# Substitutions in a minibinder against an Actinomadura YbhB/YbcL family protein

The target was a YbhB/YbcL family Raf kinase inhibitor-like protein from Actinomadura.

Target sequence: MDQMTLSSPAFTDGGPIPVTHSHASGDISPELRWSGVPAACRELALSCEDPDAPGGTFVHWMLAGISPDRLRLAAGEERPQIARGRNDFGSLGYGGPEPPAGDPPHRYVFTLYALRWPSGLTSGFSMDDMRTTLTDKVLTTAALVGTYSR

Starting binder sequence: MTFLEILIRAAAARDRALRREMRRLGLKPRKLPSPEYVDKMYEGKIENIENSKDLSPEEKEKRIRHMRRLLDKNRRLLRRAQRKLREREAAQ

Co-folded model of the target and the binder:
């Protein structure tokens, strides 16, 4: 199979994200696993976004500079070589789900991007930096959706 | 679907890719939120920061300022989306 795929041992696609990965529990990122990275890929990038937030999306996670040879990120993993974007909590790296209490479950879309050229992004990059840099660089994507309510 | 269409015009290429993935996965967009919902979401986040036992007062103020900036941004985006929706409906 030649299609890139993204999964997590922590939750099934479309299923609930464990509370251990929530904002209230300390922003520990879930383990992610992937396969089918195109041979032409020079860099992987990752985002996690809540499209159910008002006014567009709330950005929970942005990563760049992931080696195309990698097949996973461990839960809570941080590496100097992987650039961490500033999420919409104002922090670098992963910020877990924090939907308003009583809302229907929000959807959290994890997207892996295979890039044909290095991004050049360094830690502290913004959502706008990622948007600009990914323009015309994306070979393919894979997505994993989790849900969370409180 | 009209909420998603309005956002596509204003969104960056990354946002367009996200929406394409959502459509590919059969994920339906939700309706345009009310102004009250926008306020509820961000005011709730501010309240959680204020009640944190792990943050210094300086760090609380910094994060609250950030949340207020996001709230203001999202209020403006919502107003723009509502105006564009009304304009499209009037043109049909």
């Amino acid at each position: 199979m030649d299609q890139m795929t993204l999964s997590s041992p922590a939750f099934t696609d479309g299923g609930p994200i464990p509370v251990t990965h929530s904002h209230a529990s300390g922003d520990i990122s879930p383990e992610l696993r992937w396969s089918g990275v195109p041979a032409a890929c020079r860099e992987l990038a990752l985002s996690c976004e809540d499209p159910d937030a008002p006014g567009g999306t709330f950005v929970h996670w942005m990563l760049a500079g992931i080696s195309p040879d990698r097949l996973r990120l461990a839960a809570g993993e941080e590496r100097p070589q992987i650039a961490r974007g500033r999420n919409d909590f104002g922090s670098l790296g992963y910020g877990g789900p924090e939907p308003p209490a009583g809302d229907p479950p929000h959807r959290y879309v994890f997207t892996l991007y295979a890039l044909r050229w290095p991004s050049g992004l360094t830690s502290g990059f913004s959502m706008d930096d990622m948007r600009t840099t990914l323009t015309d660089k994306v070979l393919t994507t894979a997505a994993l959706v989790g849900t969370y309510s409180r | 679907m009209t909420f998603l269409e309005i956002l596509i015009r204003a969104a960056a290429a990354r946002d367009r890719a996200l929406r394409r993935e959502m459509r590919r996965l059969g994920l339906k967009p939700r309706k345009l939120p009310s102004p009250e919902y926008v306020d509820k979401m961000y005011e709730g986040k501010i309240e959680n920061i204020e009640n944190s036992k792990d943050l210094s007062p300086e760090e609380k103020e910094k994060r609250i300022r950030h949340m207020r900036r996001l709230l203001d941004k999202n209020r403006r985006l919502l107003r723009r989306a509502q105006r564009k929706l009304r304009e499209r409906e009037a043109a049909q």

All structures and changes in binding described here were predicted by computation, and none was measured.

## Binder helix 2 and its flanking loops

With R20→L in place, the binder was predicted to match the baseline, which at this point was the starting design. In binder helix 2, R20 had only grazed target T141, and leucine made no lasting contact, so the position seemed to contribute little. The baseline stayed as it was, changing only when a variant improved on it.

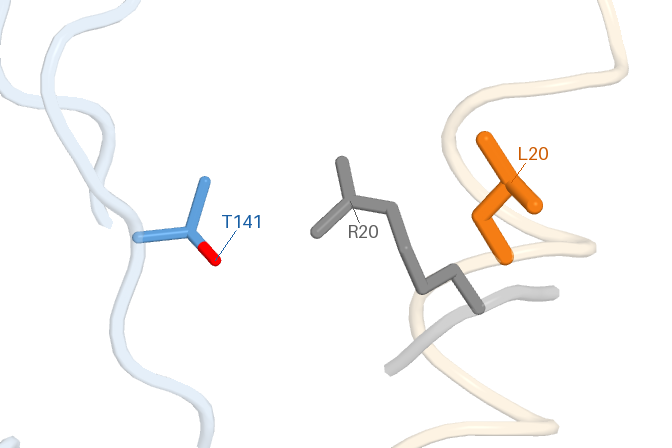
R20→L beside target T141, with the old side chain gray, the new one orange and target residues blue. In every panel, a dashed line is a polar contact in that particular model; some don't hold up in repeat predictions, and the text doesn't count them.

Had M22→L/R30→M been adopted, the target would have been held far more weakly, according to the prediction. Binder M22, in helix 2, had rested against target P51. R30, in the following loop, had formed a salt bridge with target D52 and a hydrogen bond to the P105 backbone, despite lying near the positive R107. The variant could not be placed reliably. Methionine can make neither polar interaction, a plausible cause, though the substitutions were not separated.

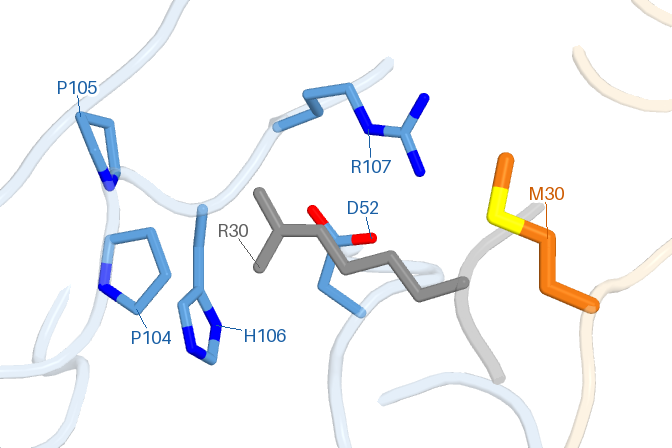
R30→M laid onto the earlier pose, with target D52, P105 and R107.

A12→W/E21→N/H66→K rendered the binder far less potent in predicted binding. Binder A12, in a loop, had no regular partner. E21 in helix 2 had hydrogen-bonded to target T141, while H66 in helix 4 had bonded to the target's D88 backbone and lain against F89 and G90. No dependable binding pose emerged, so the added bulk, the shorter reach and the lost ring all remained possible causes.

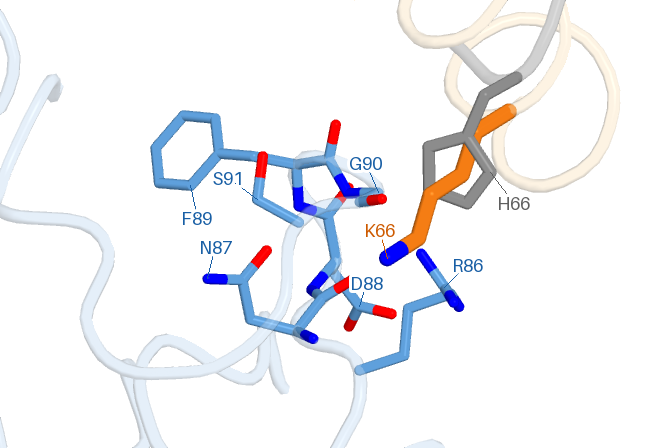
H66→K laid onto the earlier pose, with target D88, F89 and G90.

For L25→F/M67→I against the baseline, the predicted advantage went to the baseline. Binder L25 in helix 2 had brushed target A143 and V145, and M67 in helix 4 had leaned on target F89. The variant's placement was uncertain. Both replacements were hydrophobic, which suggested a problem of shape at one or both sites.

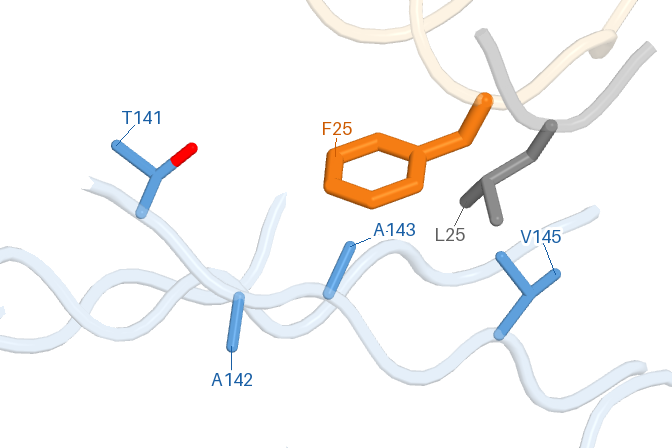
L25→F near target A143 and V145.

The binder with A13→G was a far weaker predicted hit than the baseline. Binder A13, in the loop before helix 2, had made only slight contact with target R131, yet the variant had no trustworthy pose. Glycine loosens a backbone, which may have mattered in this sequence context, but the contacts did not explain so large a loss.

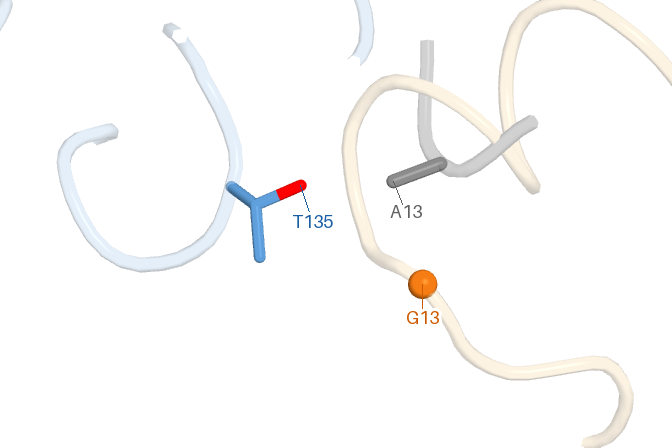
A13→G laid onto the earlier pose, near target T135.

## Binder helix 3 and the loop facing target R131

With Y37→E in place, the binder was predicted to underperform the baseline by a wide margin. Binder Y37, in helix 3, had lain against target P54 and hydrogen-bonded to D103 and H106. The variant found no convincing position on the target. Glutamate removed the ring and would have brought negative charge near target D103, and either effect could have accounted for the decline.

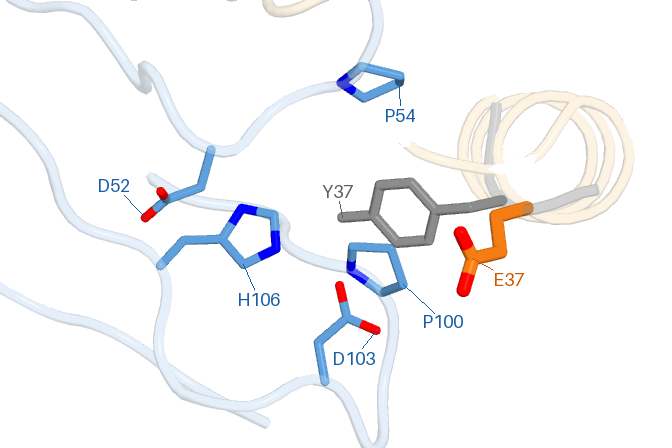
Y37→E laid onto the earlier pose, with target P54, D103 and H106.

Adopting R14→M was expected to hold the target more tightly. In the loop before helix 2, binder R14 had lain against target R131, another positive residue. Methionine kept that contact and also reached target Y113 and M130, suggesting that a flexible, neutral chain suited this partly hydrophobic patch. Elsewhere, binder D15 gained a salt bridge to target R131, while binder F3 met target G55 and binder N74 bonded to its backbone. The variant became the baseline.

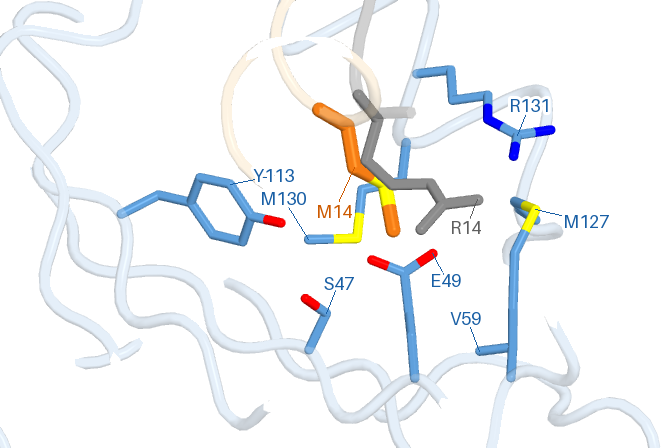
R14→M among target Y113, M127, M130 and R131.

L4→Q/M14→I/Y42→W made the binder much less potent at binding in the prediction, and no reliable complex was obtained. Binder L4 in helix 1 and Y42 in helix 3 had been marginal contacts, near target T57 and F58 respectively. Branched isoleucine may have fitted the target's Y113 patch less well than M14, but the other substitutions could equally have been responsible.

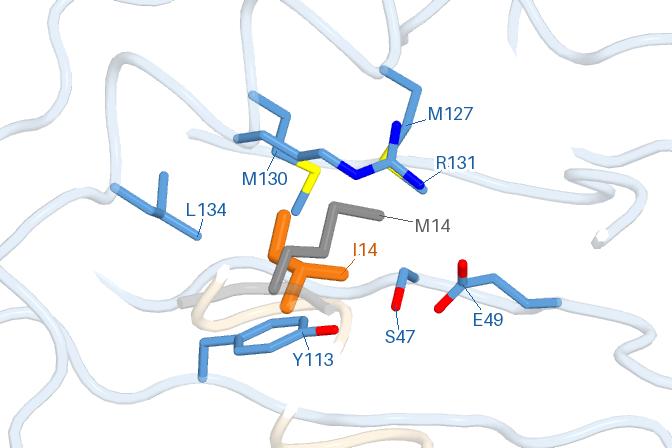
M14→I beside target Y113, M130 and R131.

Between V38→T/K45→F/H66→I and the baseline, computed binding heavily favored the baseline. In binder helix 3, V38 had covered target P54 and G55, and K45 had lain along target F58 while forming a salt bridge and a backbone hydrogen bond with E98. The variant's pose was unresolved. It put a hydroxyl into a nonpolar contact and removed the side-chain polar groups of binder K45 and H66, so several losses may have combined.

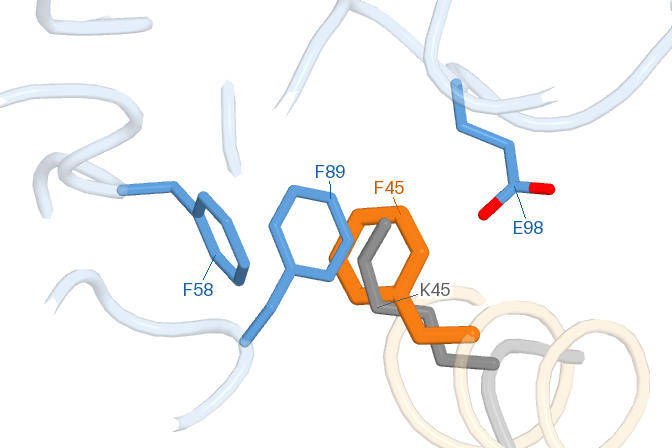
K45→F with target F58, F89 and E98.

The binder with A13→G/D15→N/A17→L came out as a stronger predicted hit than the baseline. Binder D15 gave up its salt bridge to target R131, and asparagine instead hydrogen-bonded to target E49 and touched M127. A neutral amide plausibly suited the acidic E49, which had lain close to D15 in the starting design. In helix 2, binder L17 settled against target Y113, M130 and R131, a patch alanine had hardly reached. Binder L18 and E21 also gained contacts, while F3 lost its own and M14 left target M130.

Binder G13 had no stable partner. Having been very costly alone, it was evidently tolerated in this new context, though not shown to help. All three substitutions were carried forward.

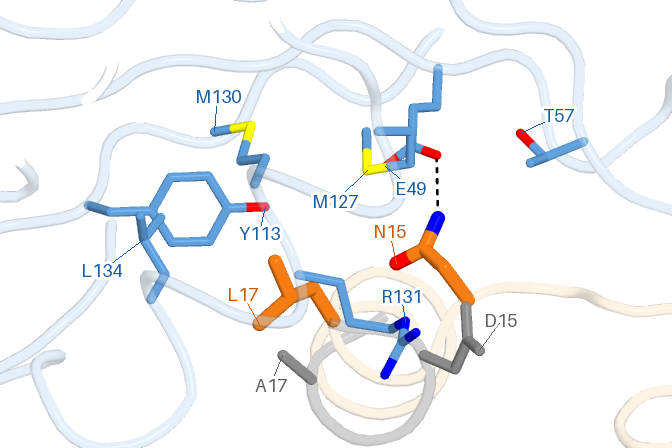
D15→N and A17→L with target E49, Y113, M127 and R131, the old binder laid onto the new pose.

## Binder contacts around target P54 and F58

With R16→L/M41→F in place, the binder outperformed the baseline in predicted binding. Binder position 16, in helix 2, only skimmed target R131 before and after. In helix 3, F41 kept methionine's contacts with target A53, P54, F58 and P100 and added H106, as might be expected of a flat ring among prolines and aromatics. Binder G13 also gained a backbone hydrogen bond to target R131. The ring offered the more visible explanation, but was not tested alone. Both substitutions entered the baseline.

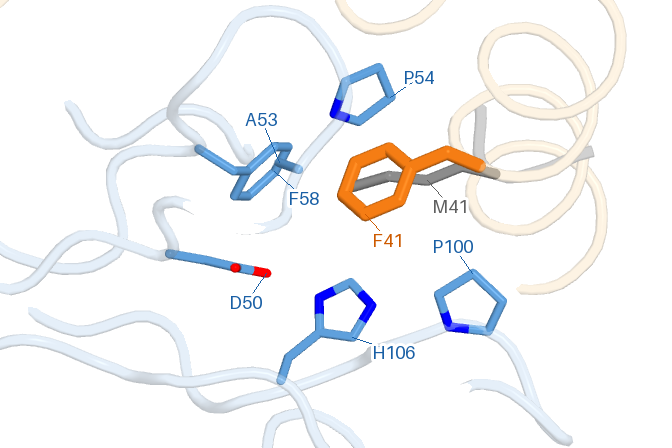
M41→F among target A53, P54, F58, P100 and H106.

Had M14→T/L17→D/F41→W been adopted, the modelled hold on the target would have been weaker. Binder M14 was by now a peripheral contact, as was its replacement. W41 touched the same target residues as phenylalanine, although binder Y42 lost target F58 and binder K45 gained target F89. The clearest change was at binder position 17, where leucine had rested on target Y113 and L134 and aspartate engaged nothing consistently. A short, charged chain probably suited that patch poorly, so tryptophan could not be judged separately.

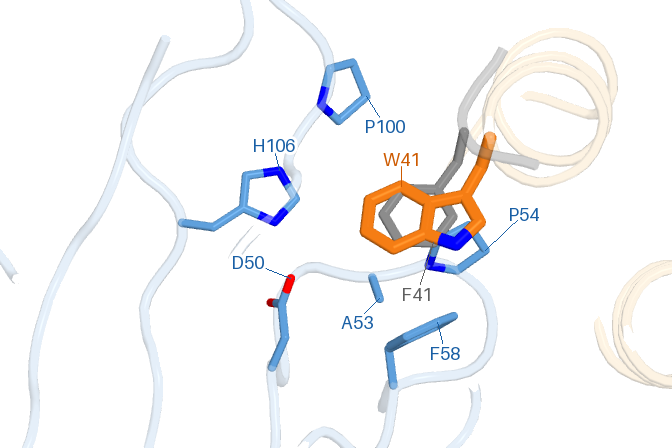
F41→W among target A53, P54, F58, P100 and H106.

K28→R/Y37→F/V38→E left the binder far less potent in computed binding, without a credible pose. Binder K28, in the loop after helix 2, had bonded to target R107 through its backbone, which arginine could in principle also do. Phenylalanine lacked the hydroxyl that linked binder Y37 to target D103 and H106, and glutamate put charge where binder V38 had met target P54. These two seemed the likelier causes.

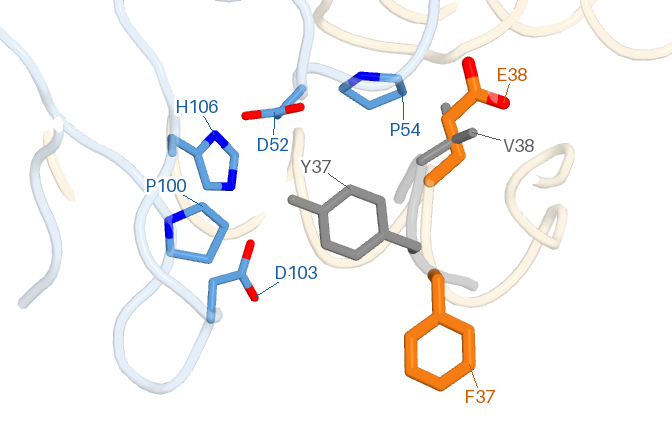
Y37→F and V38→E laid onto the earlier pose, with target P54, D103 and H106.

## The target's acidic loop residues and neighboring strands

In R30→K/L70→Q versus the baseline, the baseline had a large predicted advantage, and the variant could not be positioned with confidence. Lysine kept the charge of binder R30 but lacked the broad guanidinium group that may have let it engage target D52 and the P105 backbone together. In helix 4, binder L70 had rested against target D88, and its replacement with a polar side chain could also have contributed.

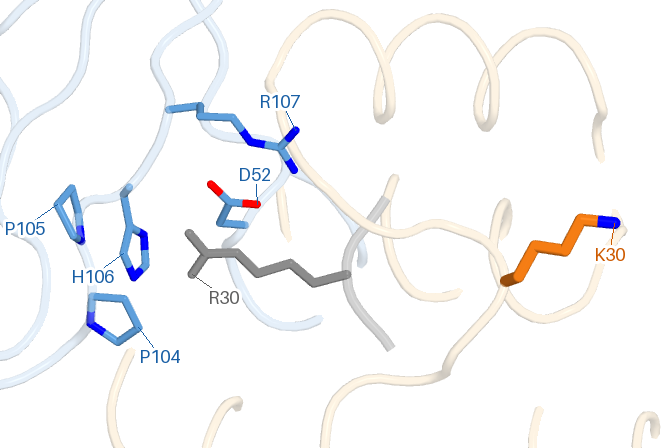
R30→K laid onto the earlier pose, with target D52, P105 and R107.

The binder with M22→V/Y37→R/R63→Y was predicted to be a much weaker hit than the baseline. Binder V22 no longer reached target P51. R37 still touched target P54 and formed a salt bridge with D103, but lost the P100 contact and the H106 hydrogen bond. In helix 4, binder Y63 met target G90 and bonded to S91, which arginine had only grazed. Binder L25 and L27 gained contacts while G13, L18 and E21 lost some. The new interactions apparently could not make up for those given up.

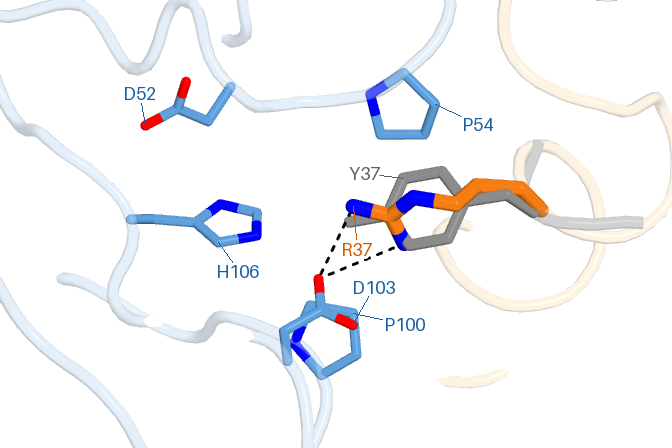
Y37→R with target P54, P100, D103 and H106.

With L18→D/K45→R in place, the binder fell far below the baseline in the prediction. Binder L18, in helix 2, had nestled against target E49, P51 and V109, whereas aspartate held none of them. Neighboring binder residues L17, E21 and M22 also lost contacts, though L16 gained some. Binder R45 kept the salt bridge to target E98 and added F89, but lost the backbone hydrogen bond. The likelier culprit was D18, a negative charge in a largely nonpolar site beside target E49.

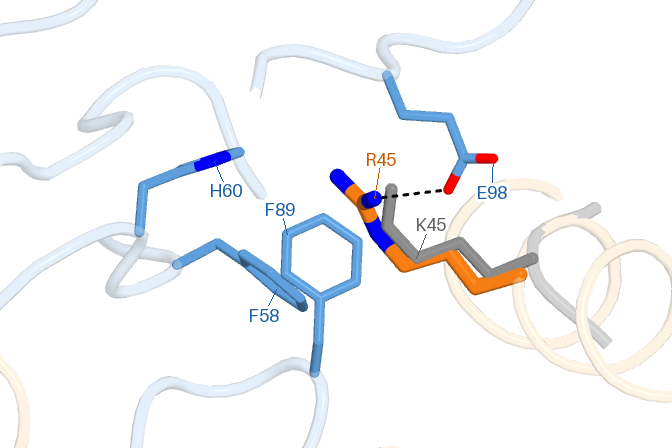
K45→R with target F58, F89 and E98.

Adopting K45→A was predicted to loosen the hold on the target. Alanine lost the contact with target F58 and both polar links to E98. Farther away, binder G13 lost its bond to target R131 and binder L17 left target Y113. This lone substitution suggested that lysine's long, positively tipped chain supported the interface.

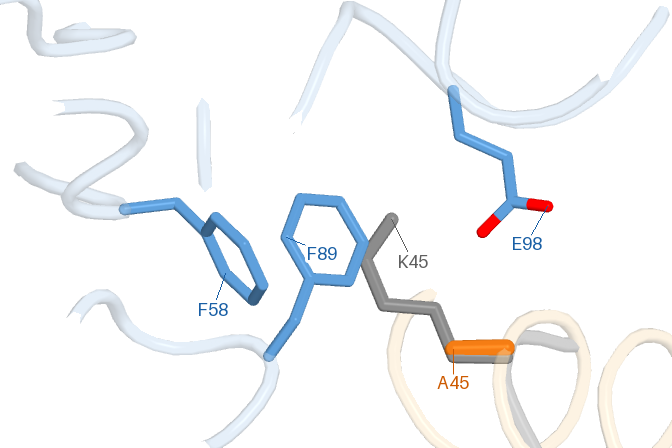
K45→A with target F58, F89 and E98.

## What the target wants from a binder

The best design carried A13→G/R14→M/D15→N/R16→L/A17→L/M41→F. It had a confidently modelled interface and was predicted to bind far better than the starting design.

Best binder sequence: MTFLEILIRAAAGMNLLLRREMRRLGLKPRKLPSPEYVDKFYEGKIENIENSKDLSPEEKEKRIRHMRRLLDKNRRLLRRAQRKLREREAAQ

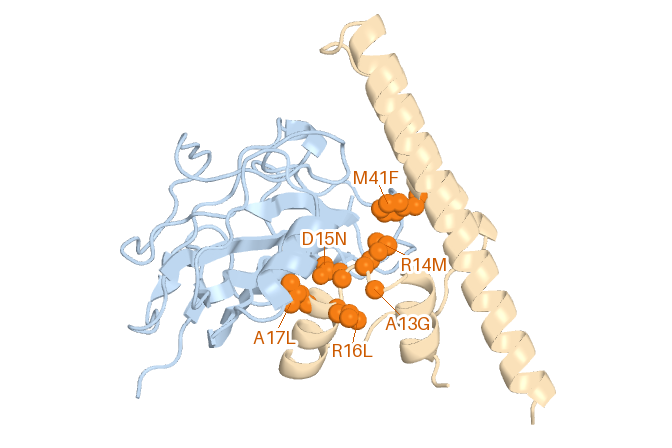
The whole complex, with the target pale blue, the binder pale orange and the side chains that differ from the start as orange spheres.

Along binder helix 2 and the loop before it, the predictions favored neutral, mostly hydrophobic side chains: L17 against target Y113 and L134, L18 against P51 and V109, and M22 against P51. Methionine was preferred to arginine at binder position 14. Binder N15 and E21 supplied hydrogen bonds to target E49 and T141.

In helix 3, the predictions favored binder Y37, with both ring and hydroxyl, and nonpolar V38 and F41 around target P54. The target's acidic loop residues were best met by long, positive side chains, with binder R30 at D52 and K45 at E98. Binder H66, M67 and L70 covered the target's D88–G90 loop.

The predictions argued against acidic residues at binder positions 17, 18, 37 and 38, and against shortening K45. Glycine at position 13 depended on its context. Only the preferences at positions 14, 37 and 45 were backed by substitutions made alone, and the rest were more tentative, inferred from contacts and combined changes.